Target: S-phase kinase-associated protein, from Blastocystis (possibly one domain of it)
Target sequence: MKGQRHQNPNSQKQHRNTFTMSKVVKVLSKEGKEVDFSEEAAKTSKYLQTVLKEDPTCTSISTTIPCASLEIARDFLEYHVNKPMASIPKPLTDNQNFRNNIEDDFDSDLVMRLNRDEIFDLLYAAQTLQNESLVSLSAAYTASLINGKNVTELREFFQVEDDLTEEEKLQIDKENACFRI
Starting binder sequence: MKEFKKLFLYLLYKLKKKKLPPKQKEELYSELKEAIKNLKFDDDDDLEEIAQIIVKFVEILKNK

Computed backbone of the complex, before any changes:
């Protein structure tokens, strides 16, 4: 008498083969480094979703996104697979502390630790991947940093060289007056 | 605010001087000019949209 029965191994194997793996979408950075997205996260990127619909067997997707920014974008997309980011107020309700405008500390931490060049690269990544929430988050943080700046401070923030002649600056002031309403 | 408009005009003049393929340059110049016309540069404007435009053109001006 043997008390051991083995259930249908083919049925279990078929279920495992059907459901055993989240597929990994390999996204190549500008530098050629692979960044792995779960298929669920990739579907929250309209760009990646479109590529996967056109070729479901695609093994990798090349982008012009710097690797550091692509990794940050991957972390954002993975976190929000099943928990959409709350809308960010327009205009921001607290211009002194960006965190107070953001419901989830994951989102505020993700952008507030970035320096200027990193947030610009993240905005580019968000636009390239066509994820509206990441565009909104990165653009809102950038907006919070520039709110209230004069033109000198804006040029410094965006690293725009002050290399126009005095004649050109005078013409800008003249054109600025002409466009007033 | 008028400070953002000044920055946009500043970017427009730098774009005019930038060495780019002529067709690309005209498209970008027209795009930035249209943005300047369509934005009111007051409290009603979406500061996120302004930030996105600035970052786009700043990156173009930095790249070769």
């Amino acid at each position: 008498m043997k008390g051991q029965r083995h259930q249908n191994p083919n049925s279990q194997k078929q279920h495992r083969n059907t459901f055993t793996m989240s597929k990994v979408v390999k996204v190549l950075s500008k530098e050629g480094k692979e960044v792995d997205f779960s298929e669920e996260a990739a579907k929250t990127s309209k760009y990646l979703q479109t590529v996967l619909k056109e070729d479901p067997t695609c093994t990798s997707i090349s982008t012009t996104i710097p690797c550091a920014s692509l990794e940050i974008a991957r972390d954002f997309l993975e976190y929000h697979v099943n928990k959409p980011m709350a809308s960010i107020p327009k205009p921001l309700t607290d211009n002194q502390n960006f965190r107070n405008n953001i419901e989830d500390d994951f989102d505020s931490d993700l952008v507030m630790r970035l320096n200027r060049d990193e947030i610009f690269d993240l905005l580019y990544a968000a636009q390239t991947l066509q994820n509206e929430s990441l565009v909104s988050l990165s653009a809102a943080y950038t907006a919070s940093l520039i709110n209230g700046k004069n033109v000198t401070e804006l040029r410094e923030f965006f690293q725009v060289e002050d290399d126009l002649t005095e004649e050109e600056k005078l013409q800008i002031d003249k054109e600025n007056a002409c466009f007033r309403i | 605010m008028k400070e953002f408009k000044k920055l946009f005009l500043y970017l427009l003049y730098k774009l005019k001087k930038k060495k780019l393929p002529p067709k690309q340059k005209e498209e970008l110049y027209s795009e930035l000019k249209e943005a300047i016309k369509n934005l009111k540069f007051d409290d009603d404007d979406d500061l996120e949209e302004i930030a996105q435009i600035i970052v786009k053109f700043v990156e173009i001006l930095k790249n070769k």

The structures and outcomes below are computed, not measured: they are what a structure prediction model expects, and real binding may differ.

## Trial 1: E59R

Problem: Glu59 sits in the binder's third helix. For binding to the target, is the E59R variant an upgrade or a downgrade?

Solution: An upgrade, by prediction, and E59R becomes the current lead. Glu59 only grazes the target's Phe120. Arg59 forms a salt bridge with the target's Asp121 and packs against its Tyr124. The likely reason is charge: a positive side chain suits an acidic neighbor, where a negative one does not.

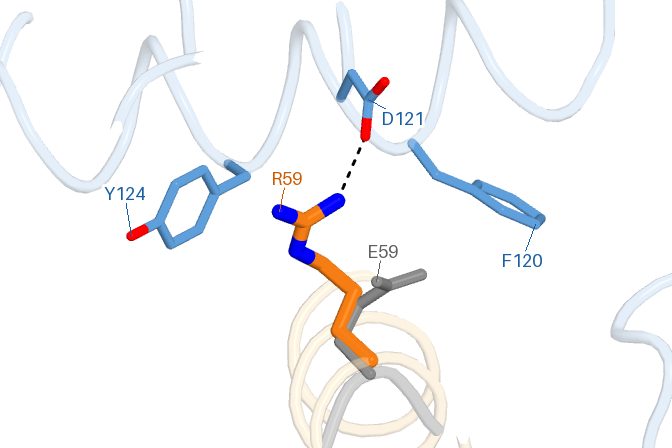
Close-up of E59R, with the old side chain in gray, the new one in orange and the target's Phe120, Asp121 and Tyr124 in blue. Dashes in these pictures mark polar contacts in a single prediction; a bond that most other predictions lack is treated as absent in the text.

## Trial 2: E3N

Problem: Glu3 lies near the start of the binder's first helix. Does E3N improve binding to the target?

Solution: No, it is predicted to be roughly neutral, so the current lead stays. Glu3 rests on the target's Asn150 and Val151, and its side chain hydrogen-bonds to the backbone of Val151. Asn3 keeps both neighbors but bonds to the backbone of Lys149 instead. One polar contact seems to stand in for another.

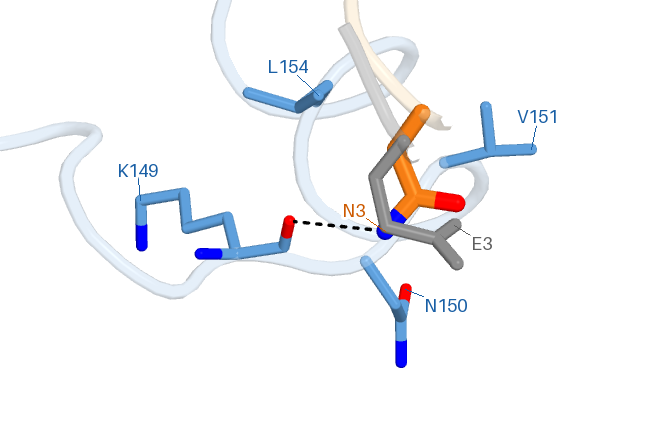
Close-up of E3N beside the target's Lys149, Asn150, Val151 and Leu154.

## Trial 3: Y13Q

Problem: Tyr13 is in the first helix. Briefly: Y13Q and binding?

Solution: No effect worth noting is predicted, and the current lead is unchanged. Tyr13 packs against the target's Ile172. Gln13 still does, and also touches Leu164. The aromatic ring is lost without a predicted penalty, perhaps because the smaller side chain still meets the same greasy surface.

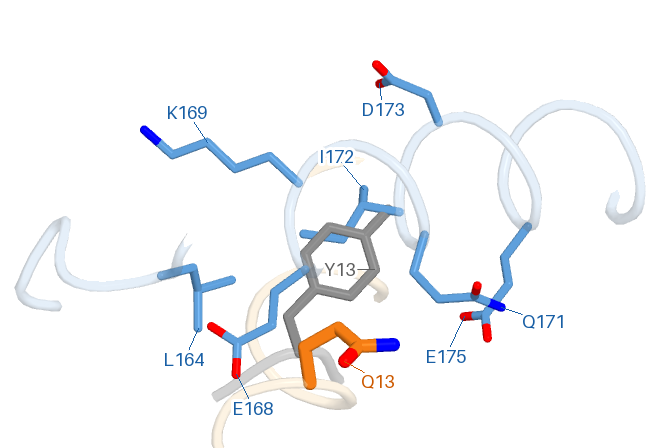
Close-up of Y13Q with the target's Leu164, Glu168, Lys169, Gln171, Ile172, Asp173 and Glu175.

## Trial 4: Y13V

Problem: The same tyrosine is now swapped for a small, greasy residue. Would the Y13V variant be a stronger or a weaker candidate for binding the target?

Solution: Neither; it is predicted to be equivalent, and the current lead stands. Val13 meets the target's Leu164 and Ile172, just as Gln13 does. With a polar and a nonpolar replacement both neutral, position 13 looks tolerant of side-chain character.

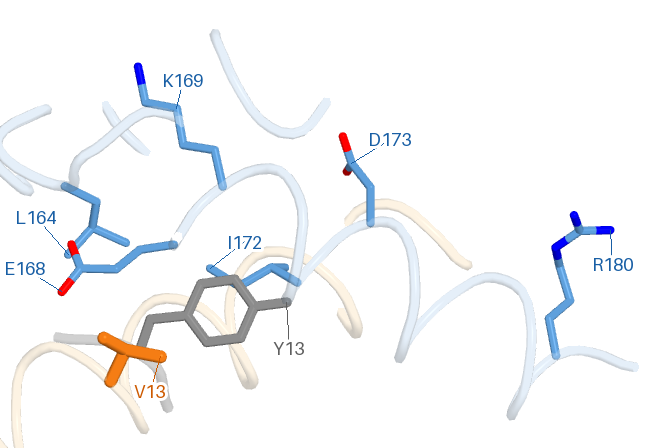
Close-up of Y13V with the target's Leu164, Glu168, Lys169, Ile172, Asp173 and Arg180.

## Trial 5: Y29H

Problem: Tyr29 belongs to the binder's second helix. Would Y29H be considered an affinity-maturing change?

Solution: No, predicted affinity stays flat, and the current lead is kept. Neither Tyr29 nor His29 holds a steady contact with the target, which probably explains the result. Elsewhere, the binder's Lys6 gains a salt bridge with the target's Asp173 and Tyr13 touches Glu168, with no visible benefit.

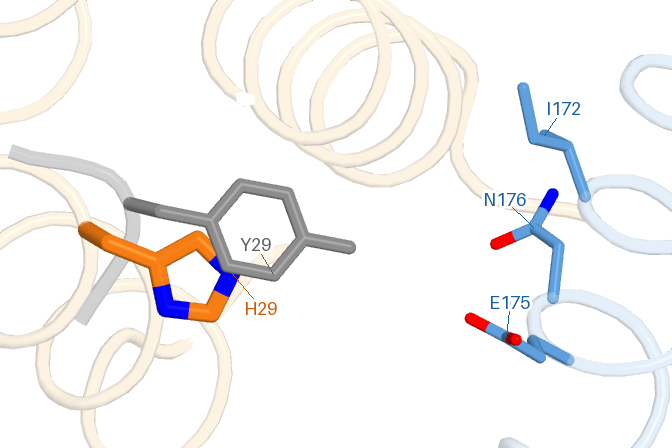
Close-up of Y29H with the target's Ile172, Glu175 and Asn176.

## Trial 6: R59K

Problem: This substitution returns to position 59 and keeps the positive charge. For binding to the target, is the R59K variant an upgrade or a downgrade?

Solution: A downgrade, by prediction, so Arg59 stays in the current lead. Lys59 retains both the salt bridge with the target's Asp121 and the packing on Tyr124, so the listed contacts do not explain the loss. Arginine's larger, flatter charged group may simply suit this spot better.

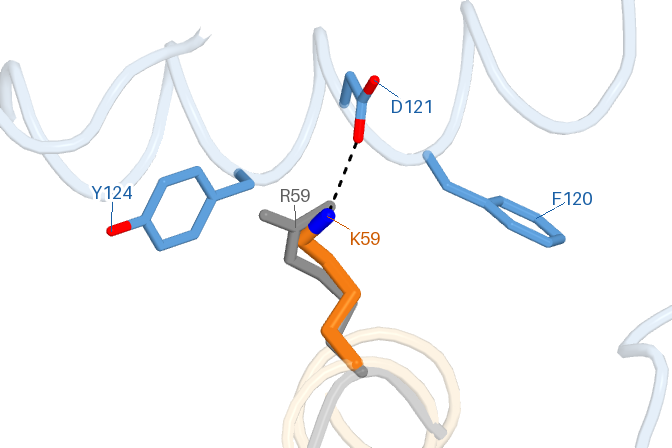
Close-up of R59K with the target's Phe120, Asp121 and Tyr124.

## Trial 7: E3M

Problem: Position 3 now receives a long, greasy side chain. Does E3M improve binding to the target?

Solution: No, the prediction is roughly neutral, and the current lead remains. Met3 still packs on the target's Asn150 but gives up Val151, including the hydrogen bond to its backbone. The binder's Asp46 also loses its salt bridge with the target's Lys90. That these losses cost nothing overall suggests neither contact is decisive.

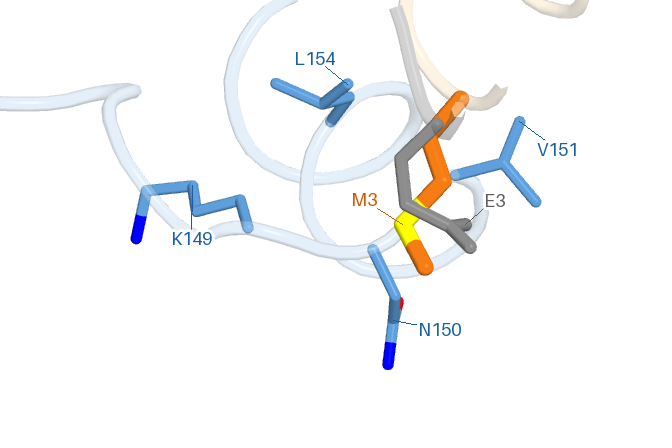
Close-up of E3M with the target's Lys149, Asn150, Val151 and Leu154.

## Trial 8: D46Q

Problem: Asp46 sits in the loop leading into the third helix. Briefly: D46Q and binding?

Solution: No effect is predicted, and the current lead holds. Asp46 forms a salt bridge with the target's Lys90, while Gln46, being uncharged, has no steady contact. The binder's Glu48 also pairs with Lys90 in the starting design, so Asp46 may be partly redundant.

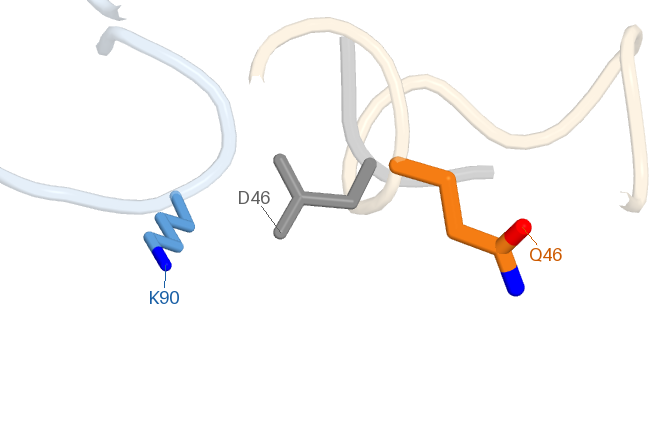
Close-up of D46Q with the target's Lys90.

## Trial 9: K33R

Problem: Lys33 is in the second helix. Would the K33R variant be a stronger or a weaker candidate for binding the target?

Solution: Neither; the two are predicted to be equivalent, and the current lead is retained. Lys33 makes no steady contact, and Arg33 only grazes the target's Glu175. The charge is the same and the added contact is marginal, so little change is expected.

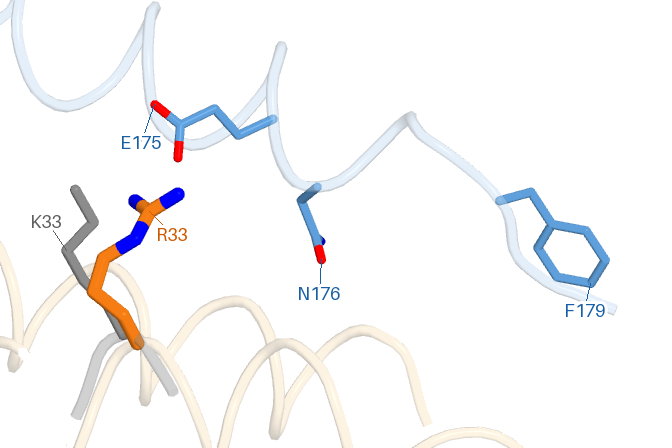
Close-up of K33R with the target's Glu175, Asn176 and Phe179.

## Trial 10: E3S

Problem: A much smaller polar residue is placed at position 3. Would E3S be considered an affinity-maturing change?

Solution: No, predicted affinity stays flat, and Glu3 remains in the current lead. Ser3 keeps the packing on the target's Asn150 and Val151 and the hydrogen bond to the backbone of Val151. Together with the asparagine and methionine results, this suggests that position 3 needs neither charge nor bulk.

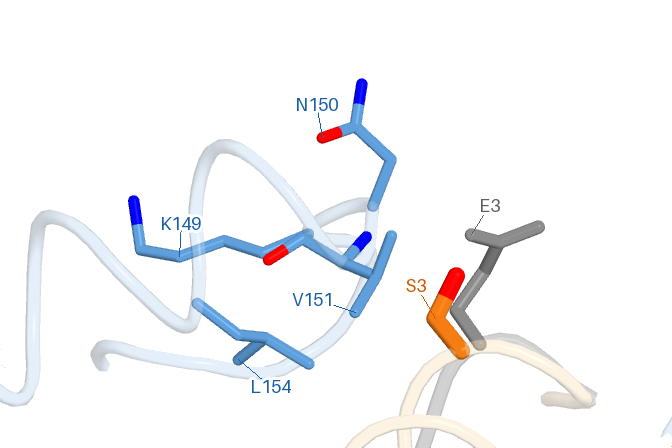
Close-up of E3S with the target's Lys149, Asn150, Val151 and Leu154.

## Trial 11: R59Q

Problem: Position 59 is now given a polar side chain without charge. For binding to the target, is the R59Q variant an upgrade or a downgrade?

Solution: A downgrade, and a large one by prediction; the current lead keeps Arg59. Gln59 still hydrogen-bonds to the target's Asp121, but the salt bridge and the packing on Tyr124 are gone. Loss of the positive charge probably matters here, since lysine, which keeps it, is predicted to fall less far.

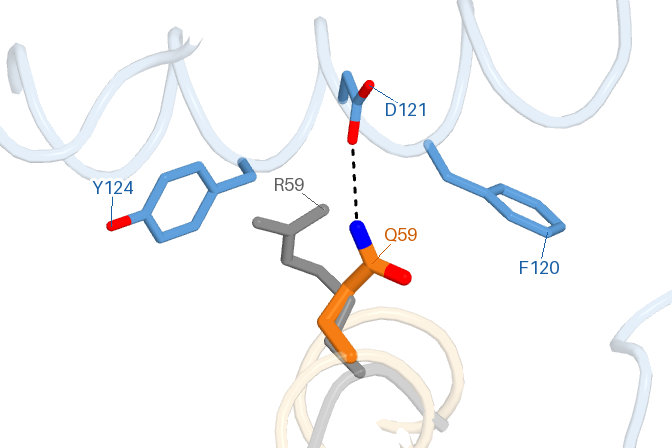
Close-up of R59Q with the target's Phe120, Asp121 and Tyr124.

## Trial 12: L7F

Problem: Leu7 faces the target from the first helix. Does L7F improve binding to the target?

Solution: Yes, according to the prediction, and E59R/L7F becomes the current lead. Leu7 packs on the target's Leu154 and Phe158. Phe7 keeps both and adds Val151 and Arg155. A larger aromatic side chain probably covers more of this mostly greasy patch. The gain comes even though the binder's Leu11 loses Val160 and Asp46 loses its salt bridge with Lys90.

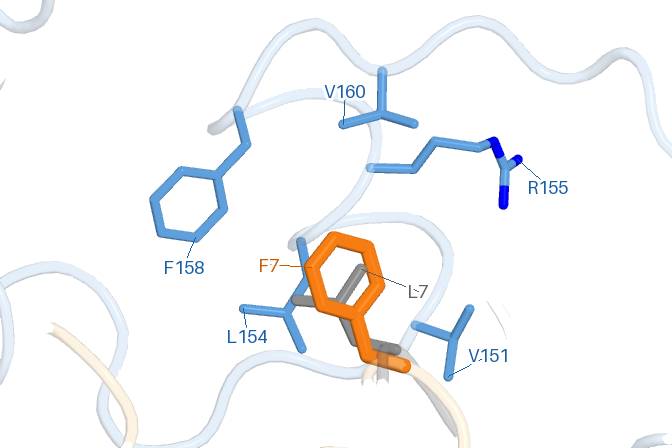
Close-up of L7F with the target's Val151, Leu154, Arg155, Phe158 and Val160.

## Trial 13: D45A

Problem: Asp45 lies in the acidic loop before the third helix. Briefly: D45A and binding?

Solution: No effect is predicted, so the current lead is unchanged. Asp45 merely grazes the target's Pro91, and Ala45 has no steady contact. Nearby shifts go both ways: Asp46 regains its salt bridge with Lys90, while Leu47 loses Ile146. A side chain with so little contact probably has little to lose.

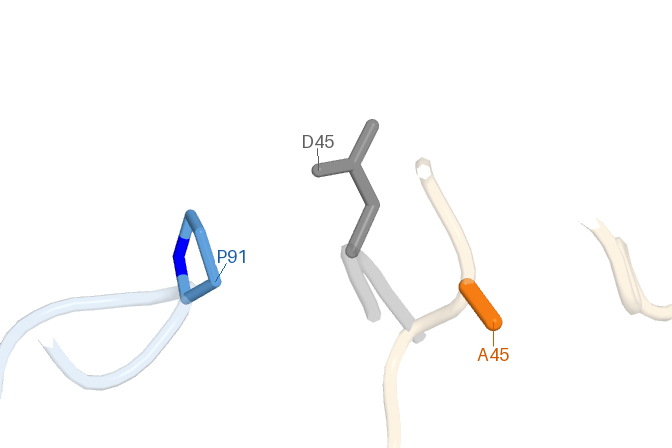
Close-up of D45A with the target's Pro91.

## Trial 14: Y10F

Problem: Tyr10 is in the first helix, and this substitution removes only its hydroxyl. Would the Y10F variant be a stronger or a weaker candidate for binding the target?

Solution: Neither; it is predicted to be equivalent, and the current lead stays. Tyr10 hydrogen-bonds to the target's Asp162 and to the backbone of Glu161. Phe10 loses both bonds, and contact with Ile172, but still packs on Arg155, Val160 and Leu164. The retained aromatic ring may carry most of this residue's value.

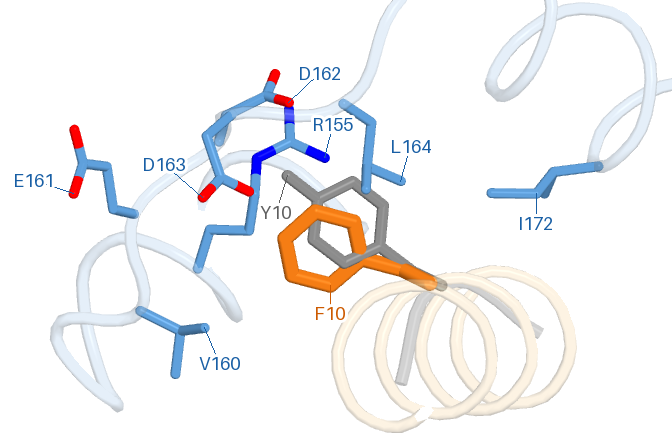
Close-up of Y10F with the target's Arg155, Val160, Glu161, Asp162, Asp163, Leu164 and Ile172.

## Trial 15: A51K

Problem: Ala51 is in the third helix. Would A51K be considered an affinity-maturing change?

Solution: No, it is predicted to erode affinity, and by a large margin; the current lead keeps Ala51. Ala51 nestles against the target's Thr142 and Ala143, whereas Lys51 touches only Ala143. The binder's Phe7, Tyr10 and Leu47 each lose a contact too. A long, charged side chain probably fits poorly where a small one sits close to the target.

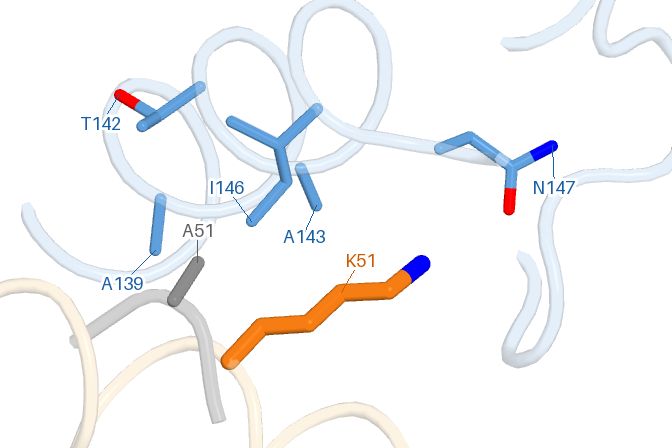
Close-up of A51K with the target's Ala139, Thr142, Ala143, Ile146 and Asn147.

## Trial 16: E3N

Problem: The asparagine substitution is tried again, now with Phe7 present. For binding to the target, is the E3N variant an upgrade or a downgrade?

Solution: Neither; a sideways move by prediction, and the current lead remains. Asn3 now touches only the target's Asn150, losing Val151 and the hydrogen bond to its backbone. Phe7 also loses Val151. The neutral result matches the earlier one, again suggesting that position 3 contributes little.

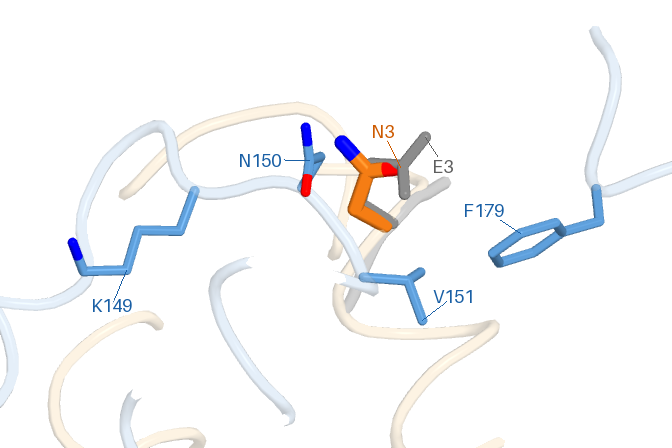
Close-up of E3N with the target's Lys149, Asn150, Val151 and Phe179.

## Trial 17: K5R

Problem: Lys5 is in the first helix, and the substitution preserves its charge. Does K5R improve binding to the target?

Solution: No, the prediction is roughly neutral, and the current lead is kept. Both side chains pack on the target's Phe179, and Arg5 adds a hydrogen bond to Asn176. That extra bond brings no predicted gain, and the contacts do not show why.

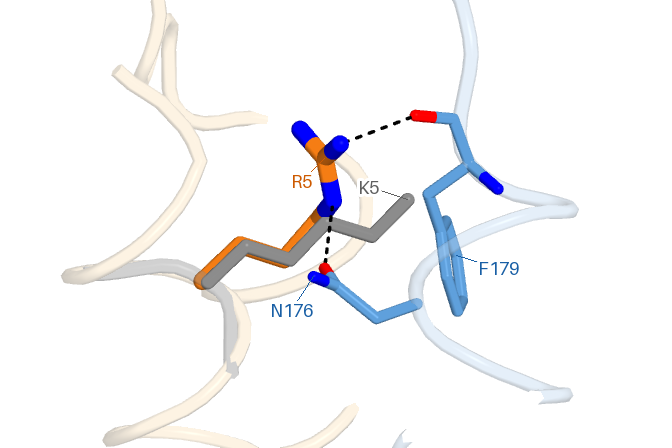
Close-up of K5R with the target's Asn176 and Phe179.

## Trial 18: K6I

Problem: Lys6, also in the first helix, is exchanged for a greasy residue. Briefly: K6I and binding?

Solution: No effect is predicted, and the current lead stands. Lys6 packs on the target's Val151 and forms a salt bridge with Asp173. Ile6 keeps Val151 but, having no charge, loses the salt bridge. The retained greasy contact may make up for it.

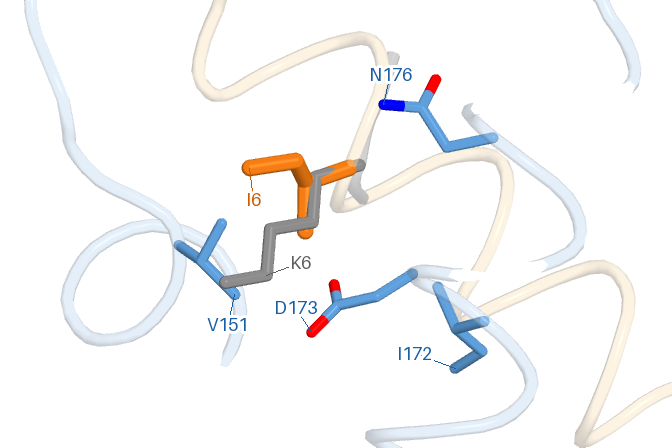
Close-up of K6I with the target's Val151, Ile172, Asp173 and Asn176.

## The final design

The best design overall is E59R/L7F, predicted to be a far stronger candidate than the starting binder.

Final binder sequence: MKEFKKFFLYLLYKLKKKKLPPKQKEELYSELKEAIKNLKFDDDDDLEEIAQIIVKFVRILKNK

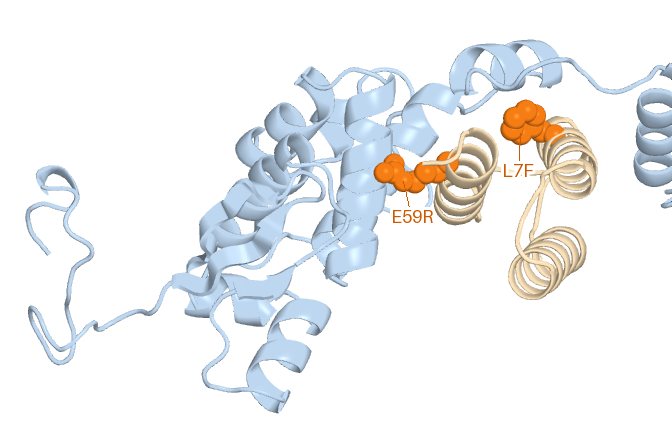
The whole final complex, with the target in pale blue, the binder in pale orange and the side chains that differ from the start as orange spheres.

## What this target wants from a binder

Problem: Which binder positions carry the interface, and what does each need?

Solution: The predictions favor arginine at position 59, facing the target's Asp121 and Tyr124. Lysine is weaker there and uncharged glutamine much weaker, so both the positive charge and arginine's own shape seem to count. At position 7 they favor phenylalanine over leucine, against Val151, Leu154, Arg155 and Phe158. Position 51 should stay small beside Thr142 and Ala143; a long, charged lysine is the thing to avoid. At position 10, an aromatic ring is enough with or without its hydroxyl, though no non-aromatic residue is tried.

Positions 3, 5, 6, 13, 29, 33, 45 and 46 tolerate the substitutions tried, even when a hydrogen bond or salt bridge disappears. A new polar contact at such places is therefore no promise of a gain. Other contacts, such as the binder's Val55 on Phe120 and Leu123, or Lys14 with Asp163, look sensible to keep, but their importance is untested here.